# Recognition of a Cupin Domain by a Helical Minibinder

An aspartate in a loop of the target, a cupin type-2 domain-containing protein, draws together distant parts of a 93-residue minibinder: its amino terminus, second helix and carboxyl end. All structures and binding effects described here come from calculation, not experiment.

Target sequence: MEYEVVDTDSVAEIEMAGIDQFPAGHKQLTAALGLDETHVNVWRYESGDSTAFHAHREQEEVFYVLEGEFEVTLGDPEDPETRRIGPGSAYAAGPEVGHGHEYLGDDEGLVLAIGAPPVDDTFRDPETL

Starting binder: MTYKDILKIADDYGFDSKKSAEKFSEKVVEEMAKSQSERYGFDYEKAYKELSDFRKQLLKFIFKNYDFKKELSDEERAAIRLYLVSSFNDHTQ

Modelled complex:
């Protein structure tokens, strides 16, 4: 695409409630902006929601907290580091770096998730490799 | 495999029945596990198993939230398509 502008309030949300280790809903900015080289979502979380702990072979990911408090888990799955972050904070994970986060509130959490390249290189179990 | 690849697969399905959703999602699992194995060296059987378990959760949600005993509206079919395509794409992130 050459360029595009959207208001995220105008982007339809896809509700995902009831799927283990997955956000409650999301807005696919990848599609709304017509992105080819980057994967961008706004993920919505409800009480108890999280991502899976996972890594990528090639993809770099960035997560920026828009709303709510989150616990981030990073690094080696057998000896991970945890951090608590809130609105205005971000974390990144390069290729092969395990990561995930959990919403700590009881209202609504929002995270801007960005990944590049937009490839299907996700794994949760090191033995999958 | 990318979002555009998943969309291309989706063009072959109507999303108007349980069978259509099952066939689409099964095809995505097959192609994604193949892509992961060929491009990134993933163990095909483990990749397929993980994606199949995810697929089961997606289908459970769809079958709970839509009445496939009636003719689905164009809006309902589009929503099912969007849900399945987007969820597989988000699983890769």
């Amino acid at each position: 695409m050459e360029y595009e502008v959207v208001d995220t309030d105008s982007v339809a949300e896809i509700e995902m409630a009831g799927i283990d280790q997955f956000p409650a809903g999301h807005k696919q900015l990848t599609a709304a902006l017509g992105l080819d080289e980057t994967h961008v979502n706004v993920w919505r979380y409800e009480s108890g929601d999280s991502t899976a702990f996972h890594a990528h072979r090639e993809q770099e990911e960035v997560f920026y907290v828009l709303e709510g408090e989150f616990e981030v888990t990073l690094g080696d799955p057998e000896d991970p580091e945890t951090r608590r972050i809130g609105p205005g904070s971000a974390y990144a994970a390069g290729p092969e770096v395990g990561h995930g986060h959990e919403y700590l509130g009881d209202d609504e959490g929002l995270v801007l998730a960005i990944g590049a390249p937009p490839v299907d290189d996700t794994f949760r179990d090191p033995e999958t490799l | 495999m990318t979002y555009k690849d998943i969309l291309k697969i989706a063009d072959d399905y109507g999303f108007d029945s349980k069978k259509s959703a099952e066939k689409f999602s099964e095809k995505v699992v097959e192609e994604m596990a193949k892509s992961q194995s060929e491009r990134y060296g993933f163990d095909y059987e483990k990749a397929y198993k993980e994606l199949s378990d995810f697929r089961k959760q997606l289908l459970k949600f769809i079958f709970k939230n839509y009445d496939f005993k009636k003719e689905l509206s164009d809006e309902e079919r589009a929503a099912i398509r969007l849900y399945l395509v987007s969820s597989f794409n988000d699983h890769t992130q």

That aspartate is the target's D120, within a site made largely of loops and rich in acidic residues. Each mutant is built on, and compared with, the current lead, initially the starting binder. Changes always refer to binder residues.

## H91I

H91, in helix 4, only grazes the target's F22, T122 and R124. The thing to know about H91I is that it leaves the predicted interaction essentially alone. Isoleucine settles against F22, but contacts with the target's T128 and L129 lapse elsewhere, perhaps cancelling any gain. The change is not kept.

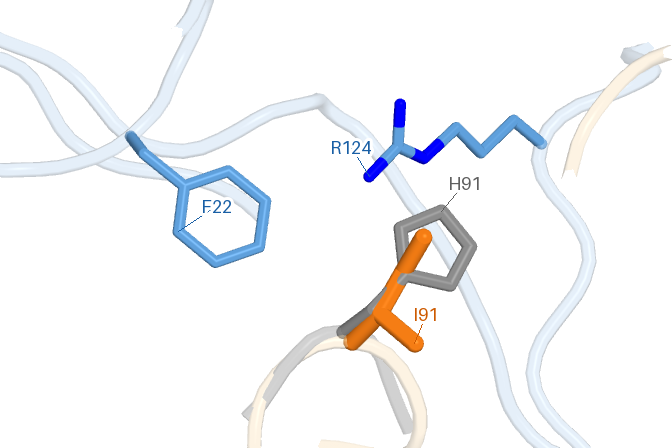
H91I beside target F22 and R124, with the old side chain gray, the new one orange and target residues blue. Each close-up shows one of several predicted models, with close polar atoms joined by dashes; only those that persist from model to model count as bonds in the text.

## Y40E

Y40, in helix 2, lies against the target's R57, V119 and D121 and hydrogen-bonds to R57 and E58. When it comes to Y40E, predicted binding gets far worse. No reliable complex emerges, probably because a broad aromatic surface is lost and a negative charge arrives among acidic neighbours.

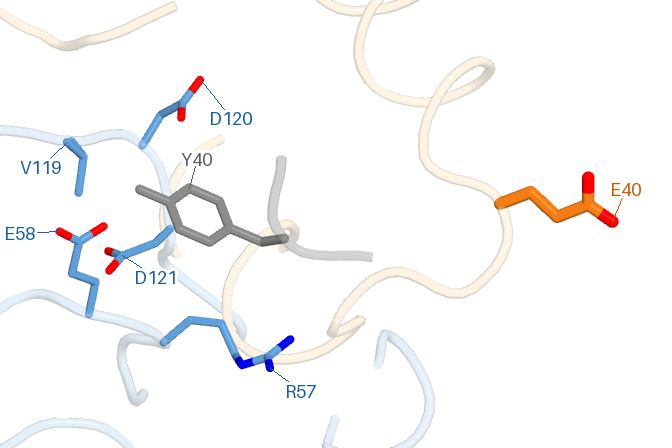
Y40E, overlaid on the earlier pose, with target R57, E58 and V119 to D121.

## D43A

D43, in the loop after helix 2, forms a backbone-to-backbone hydrogen bond with the target's T128. After D43A, the binder is expected to hold on about as tightly as the current lead, which stays in place. Alanine keeps the bond, suggesting that the main chain does the work here.

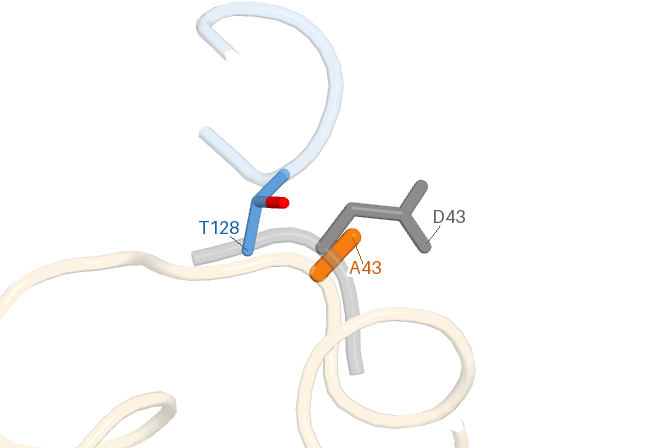
D43A with target T128.

## R39T/E50R/Y83F

R39 (helix 2) and E50 (helix 3) form salt bridges with the target's E58 and R124, respectively, while Y83 (helix 4) rests on M16 and I19. Together the changes leave the computed interaction much as it was, and none is kept. Both bridges vanish, and F83 contacts the target's I14 and I19. The bridges may be dispensable, or offset by a new one between binder K46 and target D125.

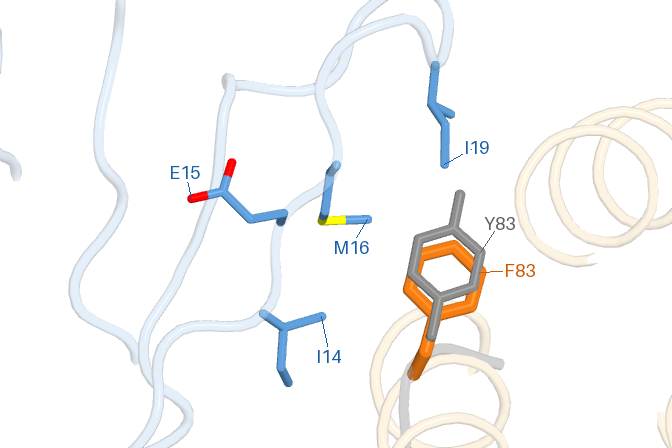
Y83F with target I14, E15, M16 and I19.

## Y3I/F61Y/Y83F

Y3 (helix 1) brushes the target's Q28 and A31, F61 (helix 3) brushes E15 and A17, and Y83 rests on M16 and I19. With this combination, modelled binding gets much worse, and no dependable pose is found. Y83F was tolerated in the previous mutant, which casts suspicion on the other changes without separating them.

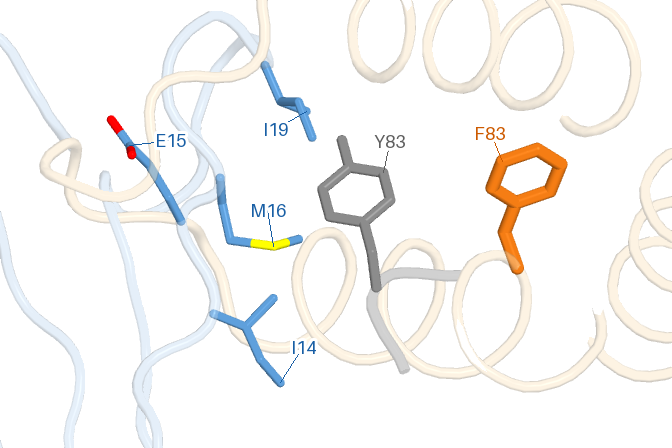
Y83F, overlaid on the earlier pose, with target I14, E15, M16 and I19.

## K4E

K4, in helix 1, forms a salt bridge with the target's D36. After K4E, the binder is predicted to hold on more loosely than the current lead. Glutamate finds no lasting partner, as suits a reversal that presumably turns attraction into repulsion.

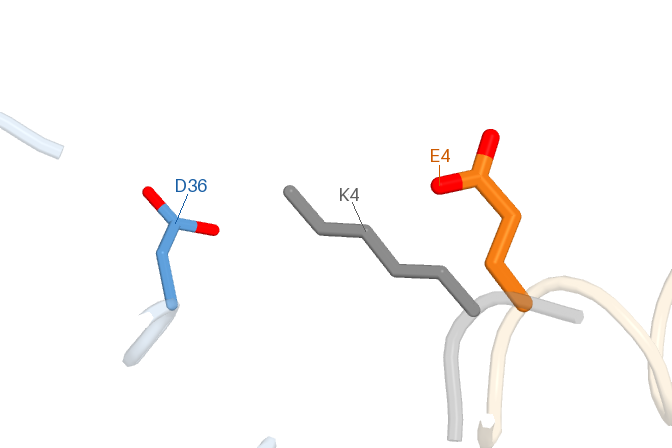
K4E with target D36.

## Y3L

Y3 has only glancing contact with the target's Q28 and A31. Y3L greatly weakens the predicted interaction, leaving no credible pose. Such light contacts do not explain the loss. Since the isoleucine-bearing mutant also fared badly, the tyrosine may help organize the binder itself.

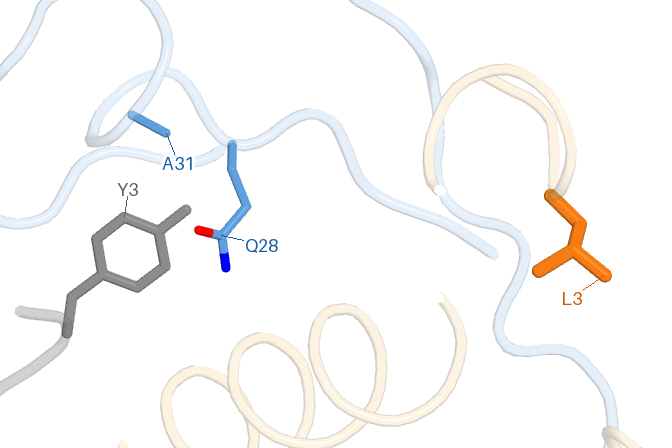
Y3L, overlaid on the earlier pose, with target Q28 and A31.

## T2D/R39L/S86K

T2, at the amino terminus, skims the target's P118, R39 pairs with E58, and S86 (helix 4) touches I14. For this set, computed binding gets far worse, and the binder cannot be placed reliably. A long lysine might crowd the space serine occupied, but no change is tested alone.

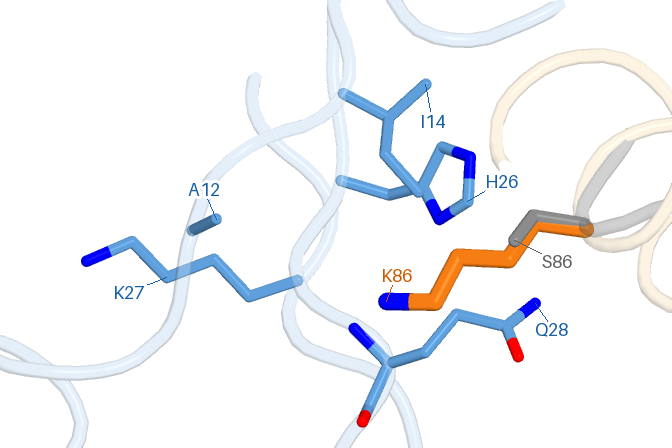
S86K, overlaid on the earlier pose, with target A12, I14, H26, K27 and Q28.

## M32F/E50R/Q57Y

M32 (helix 2) grazes the target's D120, and E50 pairs with R124. Q57 (helix 3) lies against I19 and D20, hydrogen-bonding to the latter's backbone. After these changes, the predicted hold is far looser than the current lead's, with no convincing pose. E50R was tolerated in other company, so the new rings are plausible, though unproven, causes.

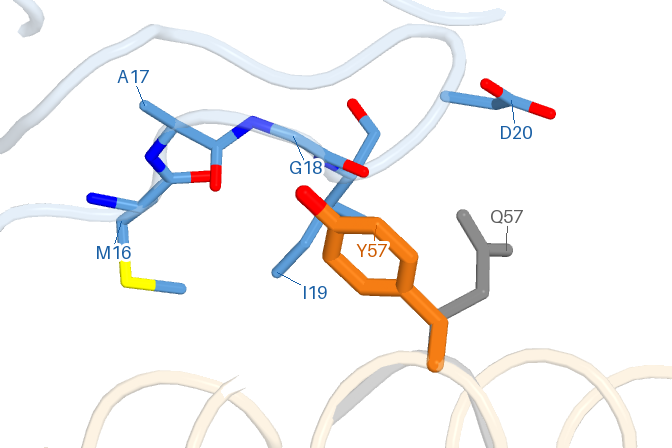
Q57Y, overlaid on the earlier pose, with target residues M16 to D20.

## H91Y

H91 makes only fleeting contact with the target's F22, T122 and R124. H91Y greatly strengthens the predicted interaction, and this mutant becomes the current lead. Tyrosine lies against both F22 and R124, and its backbone hydrogen-bonds to R124. Neighbouring binder residue T92 gains a backbone bond with the target's D121. Isoleucine engaged only F22, so the benefit likely comes from a ring large enough to reach both phenylalanine and arginine.

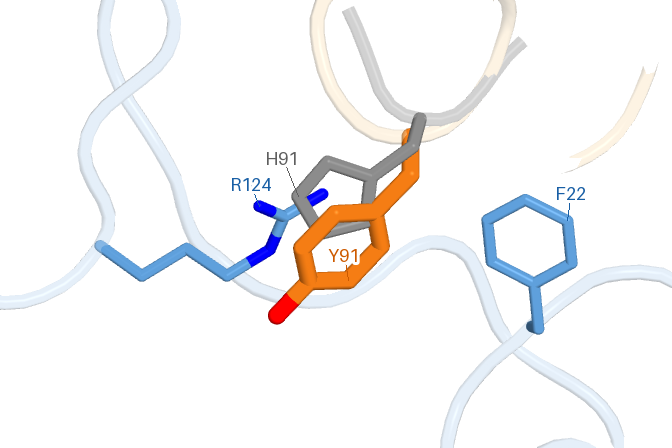
H91Y with target F22 and R124.

## K46V

In the current lead, K46 of helix 3 hydrogen-bonds to the backbone of the target's E127 and leans on T128. With K46V, modelled binding gets worse. Valine merely brushes D125, and the binder's Y40 and F42 each lose a contact. Its branched side chain may sit poorly in this helix, though the contacts do not settle the cause.

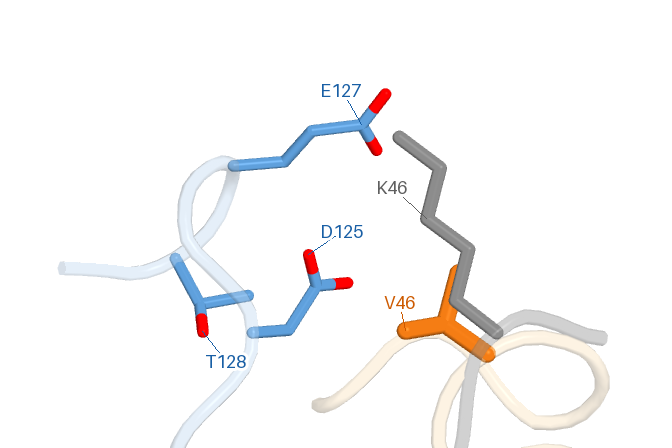
K46V with target D125, E127 and T128.

## Y40R/F42Y/F61R

Y40 covers the target's R57 and V119 to D121. F42, in the adjoining loop, nestles among R57, D121 to F123, T128 and L129, while F61 now rests on A17. After these changes, the binder is expected to hold on far more loosely than the current lead. No trustworthy pose remains. Losing the Y40 ring could suffice, judging from Y40E, but the other changes may contribute.

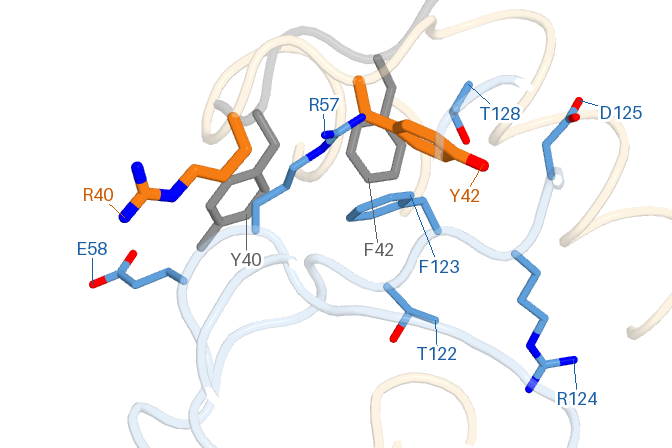
Y40R and F42Y with target R57, E58, T122 to D125 and T128.

## T92F

T92, at the end of helix 4, touches the target's D120 and makes backbone bonds with D121 and T122. T92F sharply weakens the computed interaction. Phenylalanine contacts D120 and T122, but the backbone-to-backbone pairing is lost, as is binder Q93's contact with target P118. The ring is probably too bulky to let the main chains lie together.

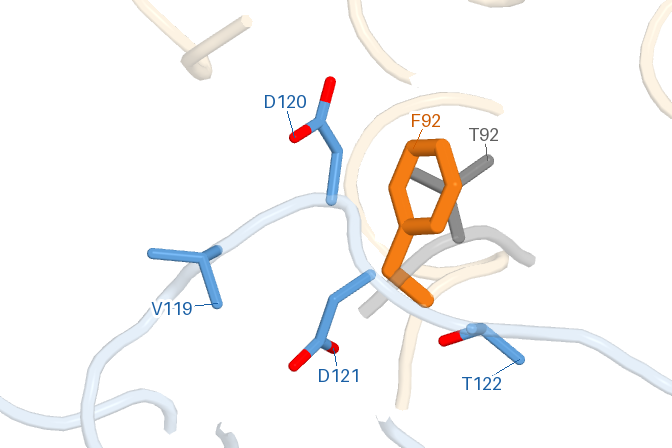
T92F with target residues V119 to T122.

## L7D/F61K/D90N

L7 (helix 1) has no stable target contact, and F61 rests on the target's A17. D90 (helix 4) lies against F22, H26 and W43, hydrogen-bonding to H26. Here predicted binding gets better, and the mutant becomes the current lead.

K61 runs along the target's E15, M16 and I19, forming a salt bridge with E15 and a hydrogen bond to the A17 backbone. N90 hydrogen-bonds to H26, Q28 and N41, while D7 still has no partner. Both new sets of contacts are plausible sources of the gain, as is the removal of a negative charge facing an acidic target, but the credit cannot be divided.

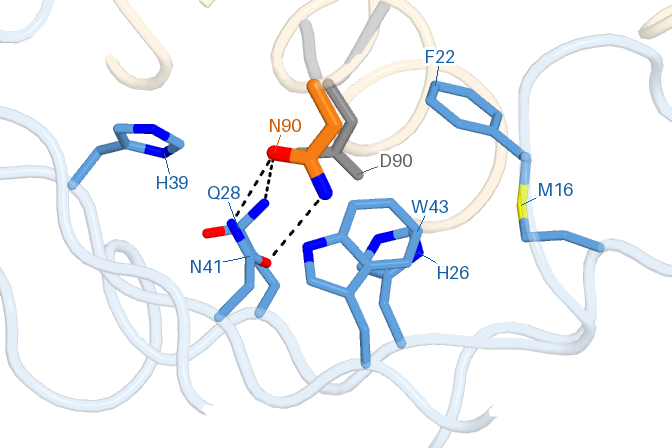
D90N with target M16, F22, H26, Q28, H39, N41 and W43.

## R39K/F42E/Q93D

R39 pairs with the target's E58, and F42 fills its niche between R57 and L129. The terminal Q93 touches H39, P118 and V119. After these changes, the modelled hold is looser than the current lead's. K39 loses the bridge, and E42 trades broad packing for a salt bridge with R57. D93 hydrogen-bonds to the target's H56 but approaches the like-charged E61. Lost packing and repulsion may both contribute.

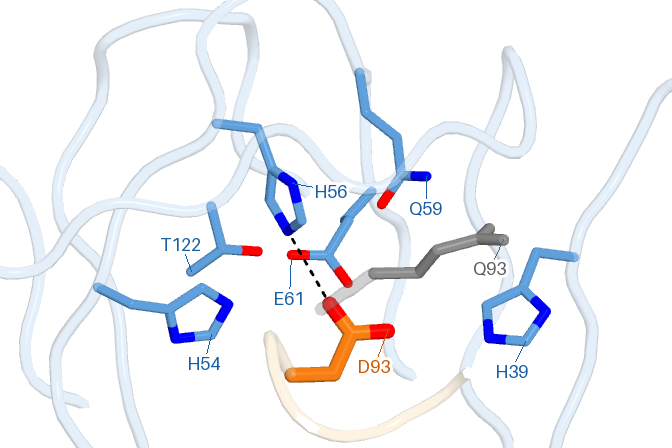
Q93D with target H39, H54, H56, Q59, E61 and T122, the old binder overlaid on the new pose.

## T2Q/F42H/K61W

T2 skims the target's P118, F42 sits in its niche, and K61 pairs with E15 while contacting M16, A17 and I19. This combination greatly weakens the predicted interaction. Q2 settles on P118, but H42 covers only R57, D121 and F123, and W61 retains only E15, without the salt bridge. Several hydrogen bonds to the target's D120 also disappear, so the damage is probably shared.

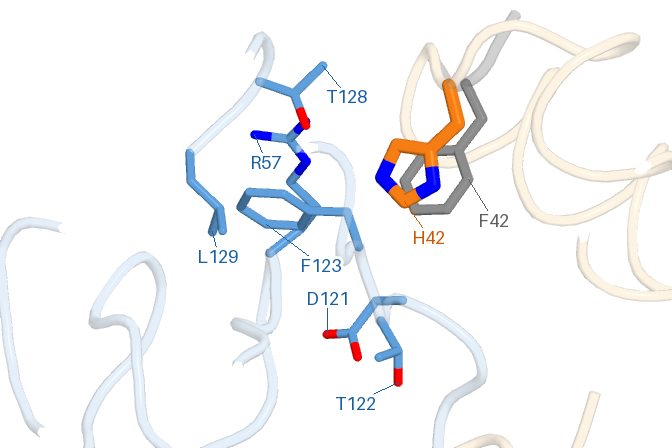
F42H with target R57, D121, T122, F123, T128 and L129.

## F54S

F54, in helix 3, lies against the target's I19 and F22. With F54S, computed binding gets far worse, and no reliable complex is found. Serine is probably too small and polar to cover this hydrophobic patch, and it may also loosen the binder's own packing.

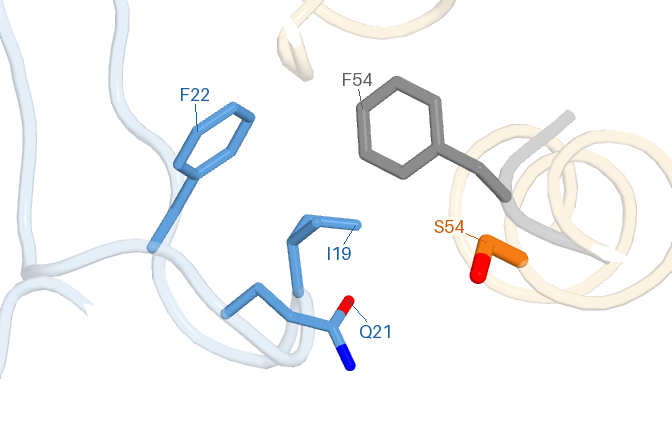
F54S, overlaid on the earlier pose, with target I19, Q21 and F22.

## K46D

K46 still bonds to the backbone of the target's E127 and leans on T128. After K46D, the binder is predicted to hold on about as tightly as the current lead, and the change is not kept. Aspartate makes no persistent contact, and the binder's Y40 and F42 shed some of theirs. The lysine's contacts therefore seem dispensable, and the earlier penalty more likely reflects valine itself.

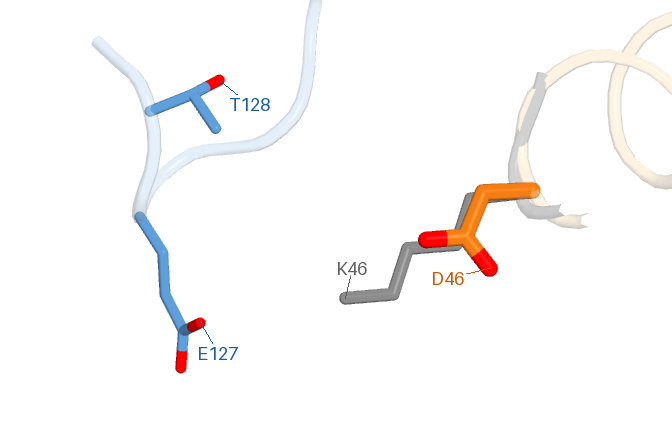
K46D with target E127 and T128.

## What the target asks of a binder

The best design carries L7D/F61K/D90N/H91Y. Its interface is modelled with confidence, and its predicted binding is far better than the starting binder's.

Final binder: MTYKDIDKIADDYGFDSKKSAEKFSEKVVEEMAKSQSERYGFDYEKAYKELSDFRKQLLKKIFKNYDFKKELSDEERAAIRLYLVSSFNNYTQ

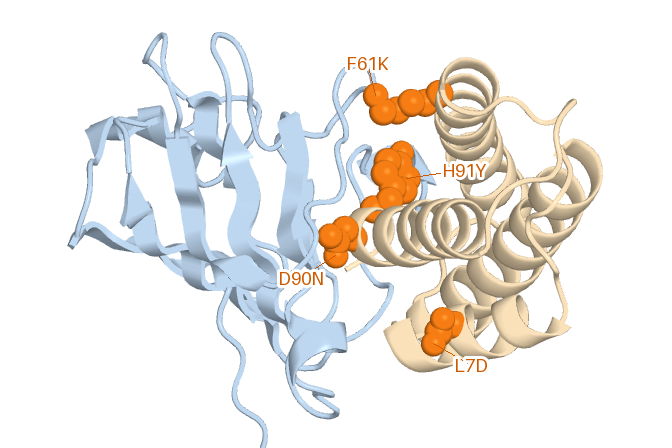
The final complex, with the target pale blue, the binder pale orange and side chains that differ from the start as orange spheres.

The predictions favor aromatic binder residues at the main packing sites: Y40 against the target's R57 and V119 to D121, F54 on I19 and F22, and Y91 across F22 and R124. Y3 is also best retained, for reasons its contacts leave unclear. F42 appears to belong in this group, although it was only changed alongside other positions.

Among polar binder residues, they favor K4 opposite the target's D36 and a compact T92 that allows backbone pairing beside D120. K61 near E15 and N90 among H26, Q28 and N41 are supported jointly, together with D7. Position 43 accepts alanine, and the salt bridges from 39 and 50 appear negotiable.

The calculations argue against acids at binder positions 4 and 40, and possibly 93, where each faces a target carboxylate. They also discourage valine at 46, a bulky ring at 92, and giving up the aromatic side chains at 3, 40 and 54.